Side-chain preferences of a nanobody against molybdopterin-guanine dinucleotide biosynthesis protein B

The target was molybdopterin-guanine dinucleotide biosynthesis protein B from Sporosarcina.

Target sequence: MGALKTLHIVGYKNSGKTTLLERWIGIVKAKGLTVAVLKHHGHAGQIELPSTITDTSRFFDKGADSTLVAGGGSAQLLLNNEPSFGALKALVTYDSPDVLLIEGFKDERGAKVVLVRSCEDWNTLQELEKIQLVIGEVDPGGYPIIKDRGDSVQLDNWFTDWLNREGHYETI

Starting nanobody (VHH), numbered sequentially along the chain: QLQLVESGGGLVQAGGSMRLSCAASRNIGDLVMGWHRQAPGKQRELVAKIIFGLTKYADSVKGRFTISRDNTKNTVYLQMNSLKVEDTAVYYCAAEDYDEERRYWGQGTQVTVSS

All structures and effects on binding described here were computed, and none was measured experimentally.

Tyr98→Trp, in the nanobody's CDR3, ranked higher than the starting design. Tyrosine had packed against target Met1, Gly86, Ala90 and Ile172 and hydrogen-bonded to the Ile172 backbone. Tryptophan gave up that bond and Met1 but reached Lys89, so its broader ring may have covered the target helix better. Elsewhere, binder Lys49, Phe52 and Arg103 gained contacts with target Tyr94, Leu79 and Met1, respectively. This variant became the parent sequence.

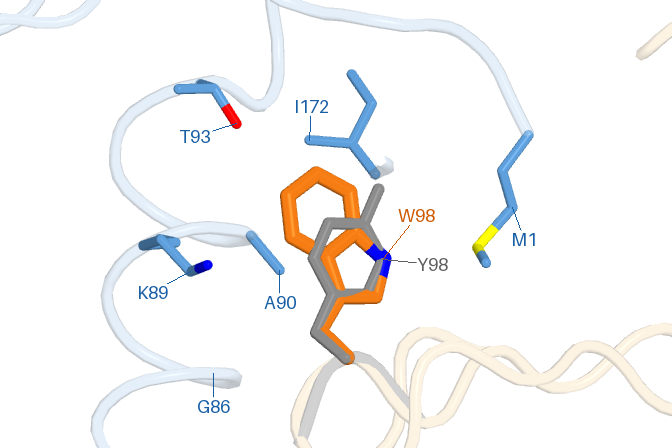
Tyr98→Trp, with the old side chain in gray, the new one in orange, and target residues including Gly86, Lys89, Ala90 and Ile172 in blue. Dashes in these pictures mark polar contacts in a single prediction; the discussion ignores those that don't recur across predictions.

Asp99→Tyr, also in CDR3, sharply decreased predicted affinity and was discarded. Aspartate had hydrogen-bonded to target Ser84 and the Gly86 backbone at the start of a helix, where exposed amide groups generally welcome a small carboxylate. A bulky ring probably could not fill that role, and the variant could not be placed reliably on the target.

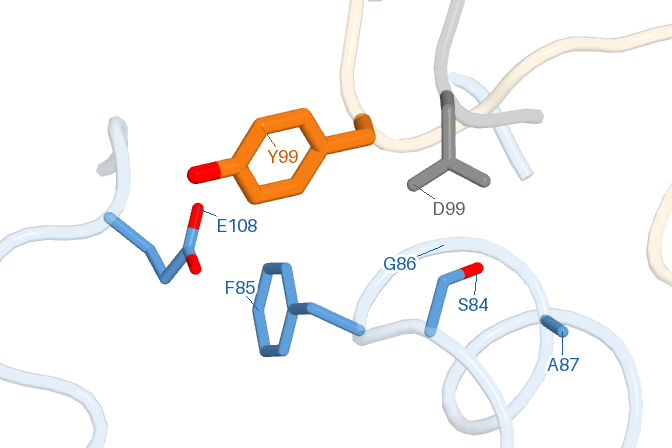
Asp99→Tyr beside target Ser84, Phe85, Gly86 and Ala87.

Thr55→Ser, in CDR2, was predicted to be neutral. Both residues only grazed target Tyr94, which suggests that threonine's methyl group contributed little. The parent sequence kept Thr55.

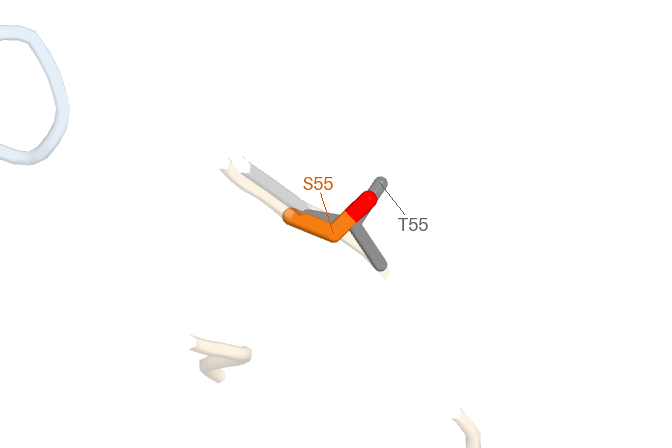
Thr55→Ser, with no target residue near enough to be drawn.

Asp99→Ser, in CDR3, ranked lower and was not kept. Its binding mode was uncertain, leaving the fate of the bonds to target Ser84 and Gly86 unknown. Serine cost less than tyrosine, so a small polar group may be a partial substitute, though without aspartate's charge and reach.

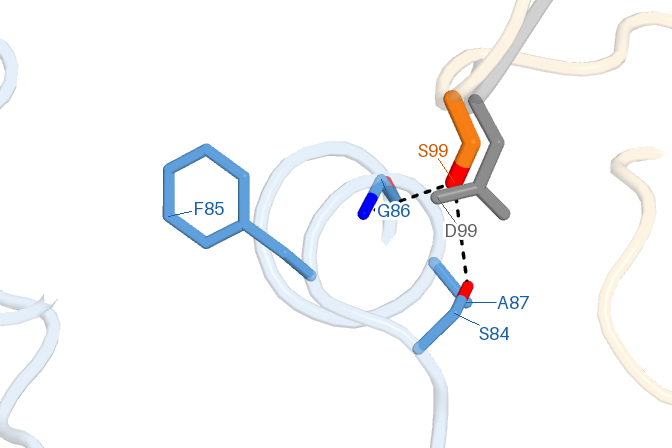
Asp99→Ser with target Ser84, Phe85, Gly86 and Ala87.

The CDR2 mutation Lys49→Met was predicted to be deleterious. Lysine had donated a hydrogen bond to the backbone of target Tyr94, whereas methionine, which has no side-chain donor, made no lasting contact. The salt bridge between binder Lys56 and target Asp95 also disappeared, so the cost may have reflected both losses. Lys49 stayed.

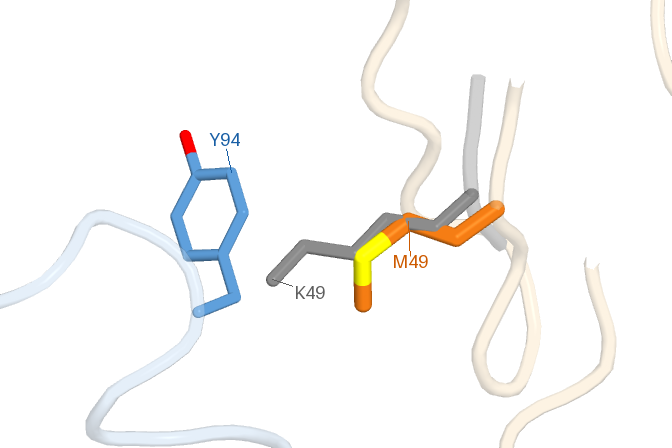
Lys49→Met near target Tyr94.

Phe52→Trp, in CDR2, ranked far below the parent sequence and was dropped. Phenylalanine had rested on a nonpolar patch formed by target Leu79, Pro83, Ala87 and Leu91, where a strand, a loop and a helix meet. No dependable complex emerged with tryptophan, whose larger ring may not have fitted there.

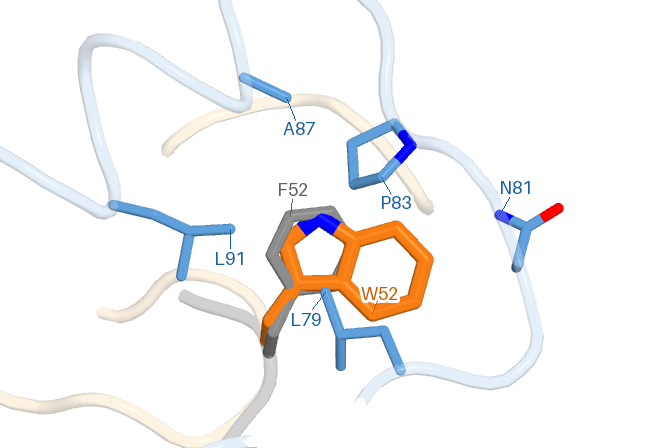
Phe52→Trp among target Leu79, Pro83, Ala87 and Leu91.

With Lys56→Tyr, in CDR2, predicted affinity decreased steeply. Lysine had lain against target Tyr94 and paired its positive charge with Asp95 in the same loop. Tyrosine cannot form that salt bridge, a plausible cause, although its own contacts could not be established. Lysine was retained.

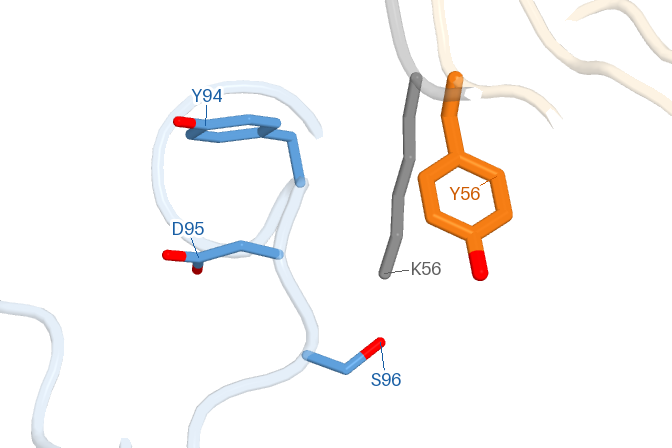
Lys56→Tyr beside target Tyr94, Asp95 and Ser96.

Phe52→Val, in CDR2, was predicted to be strongly deleterious and was set aside. The model gave no trustworthy arrangement, but valine is probably too short to span the target patch from Leu79 to Leu91. Together with the tryptophan result, this suggested that the site selects for size and shape as well as hydrophobicity.

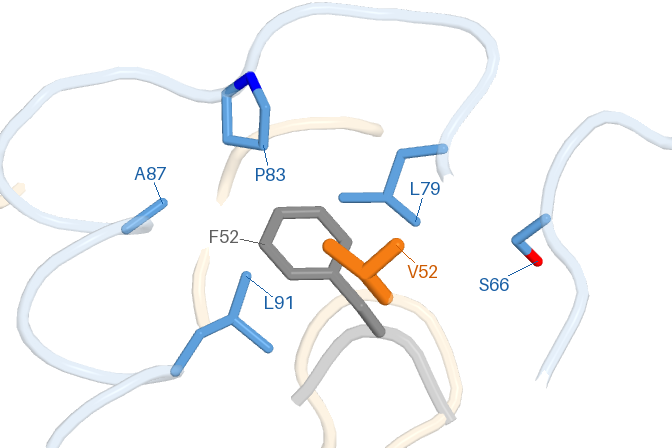
Phe52→Val with target Ser66, Leu79, Pro83, Ala87 and Leu91.

Ile51→Phe, at the neighboring CDR2 position, ranked much lower, so Ile51 remained. Isoleucine had sat against Ala90 and Leu91 on the target helix. A longer, rigid ring may have crowded this surface, though the variant's placement was too uncertain to show it.

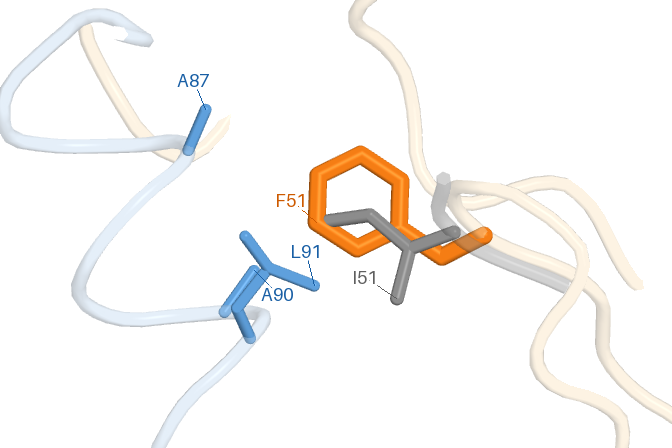
Ile51→Phe next to target Ala87, Ala90 and Leu91.

Trp98→Phe, in CDR3, greatly decreased predicted affinity. Tryptophan had covered target Gly86, Lys89, Ala90 and Ile172, while phenylalanine yielded no reliable complex. Being smaller than both tryptophan and tyrosine and lacking their polar groups, it may have suited this site poorly despite being aromatic. Trp98 was kept.

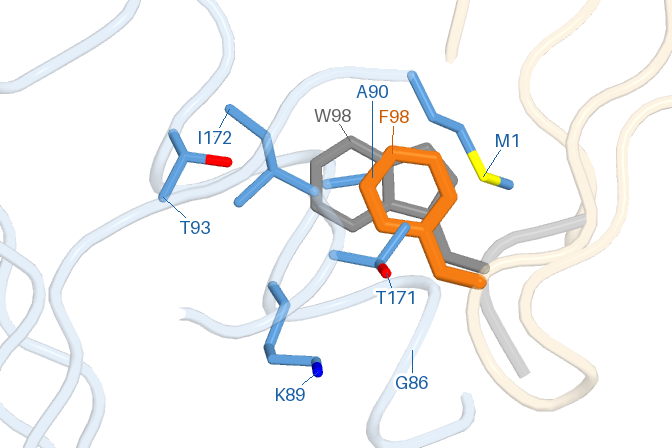
Trp98→Phe with target residues including Gly86, Lys89, Ala90 and Ile172.

The CDR2 variant Leu54→Trp ranked far lower and was not carried forward. Leucine had made nonpolar contacts with target Leu91 and Tyr94. The model could not settle on a position for the variant, and excess bulk is one possible reason, as at binder positions 51 and 52.

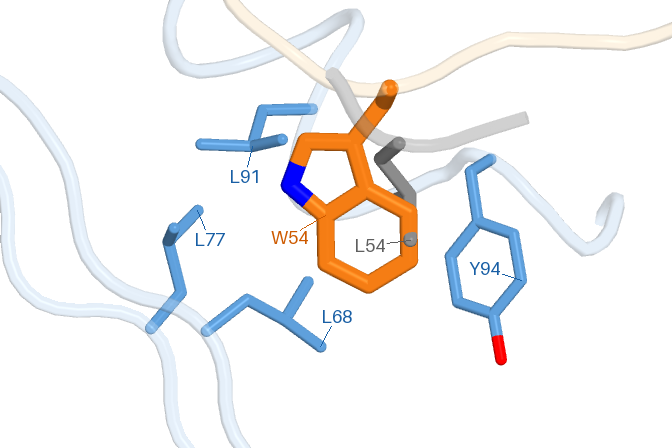
Leu54→Trp among target Leu68, Leu77, Leu91 and Tyr94.

Glu101→Gly, in CDR3, left predicted affinity about the same. Glutamate had formed a salt bridge with target Arg109 in the starting design, but in the parent sequence it merely brushed Thr171. Glycine made no persistent contact, and apparently there was little to lose. The mutation was not adopted.

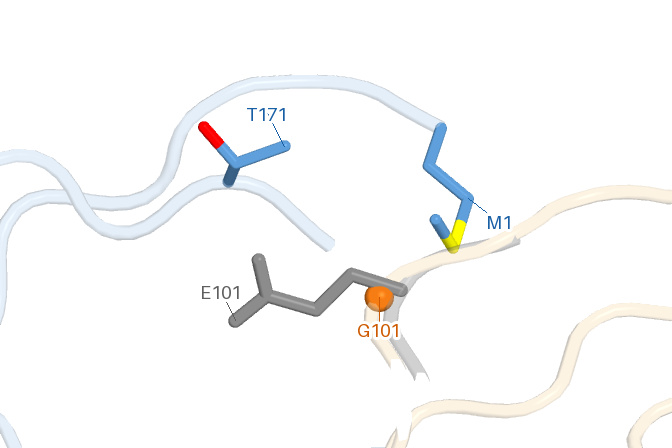
Glu101→Gly near target Met1 and Thr171.

Lys56→Leu, in CDR2, was predicted to be highly deleterious, and Lys56 again stayed. Leucine could in principle pack against target Tyr94 but offers no charge to Asp95, and its binding geometry was unresolved. With aromatic and aliphatic replacements both faring poorly, the positive charge seemed the likeliest requirement.

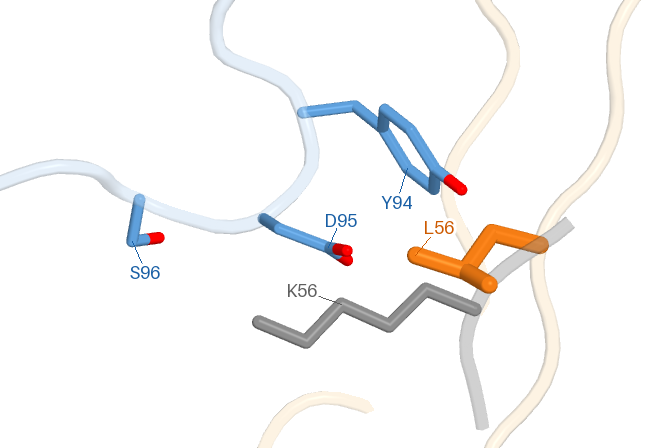
Lys56→Leu alongside target Tyr94, Asp95 and Ser96.

Asp30→Glu, in CDR1, increased predicted affinity. Aspartate had contacted only target Ala87. Glutamate kept that contact, added packing against Pro83, and hydrogen-bonded to both the backbone and the side chain of Ser84. One extra methylene group apparently brought the same charge within reach of this target loop. The variant, which also carried Trp98, became the parent sequence.

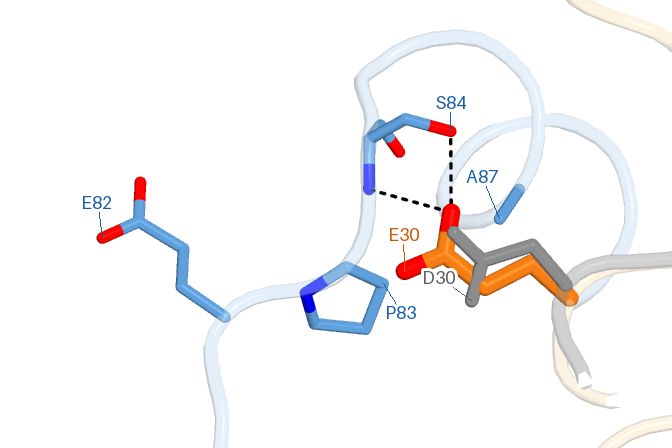
Asp30→Glu with target Glu82, Pro83, Ser84 and Ala87.

Phe52→Val, now made in the parent sequence containing Glu30, again ranked far lower and was discarded. The CDR2 phenylalanine had still bridged target Leu79, Pro83, Ala87 and Leu91, and valine once more gave no credible binding mode. The new hydrogen bonds nearby did not appear to make the ring dispensable.

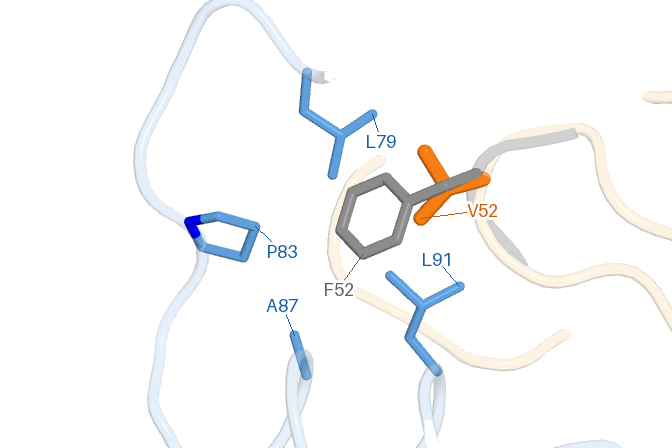
Phe52→Val laid onto the earlier design's pose, with target Leu79, Pro83, Ala87 and Leu91.

Gly53→Val, in CDR2, was predicted to be beneficial and was kept. Glycine had made no stable contact, whereas valine packed against Leu77 on a target strand. Adding a compact side chain where there had been none probably extended the nonpolar surface formed by binder Ile51, Phe52 and Leu54.

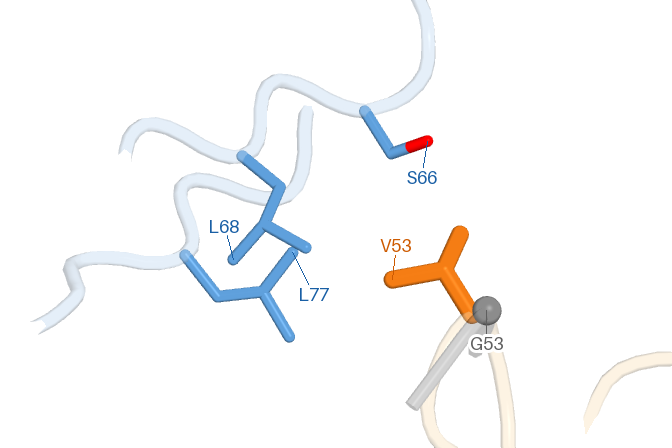
Gly53→Val facing target Ser66, Leu68 and Leu77.

The best design overall was Asp30→Glu + Gly53→Val + Tyr98→Trp. It ranked far higher than the starting design, and its interface was predicted with moderate confidence.

Final sequence: QLQLVESGGGLVQAGGSMRLSCAASRNIGELVMGWHRQAPGKQRELVAKIIFVLTKYADSVKGRFTISRDNTKNTVYLQMNSLKVEDTAVYYCAAEDWDEERRYWGQGTQVTVSS

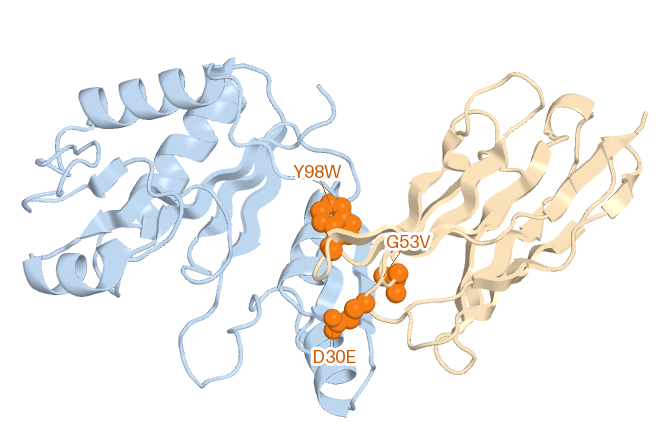
The whole final complex, with the target in pale blue, the nanobody in pale orange, and the side chains that differ from the start as orange spheres.

Against this target, the predictions favor a closely fitted hydrophobic center in CDR2. Binder Ile51, Phe52 and Leu54 gather around target Leu91, and Val53 extends the patch to Leu77. Position 52 is best served by a phenyl ring, and the other three by branched aliphatic side chains. In CDR3, tryptophan is the preferred aromatic at position 98, lying along the target helix from Gly86 to Ala90.

Around this center, the predictions favor charged side chains of suitable length: binder Glu30 and Asp99 for hydrogen bonds around target Ser84, Lys49 for the backbone of target Tyr94, and Lys56 for target Asp95. They argue against larger aromatics at binder positions 51, 52 and 54, smaller side chains at 52 and 98, and uncharged replacements at 49, 56 and 99. Binder positions 55 and 101, at the fringe of the interface, tolerated the smaller residues tried but gained nothing from them.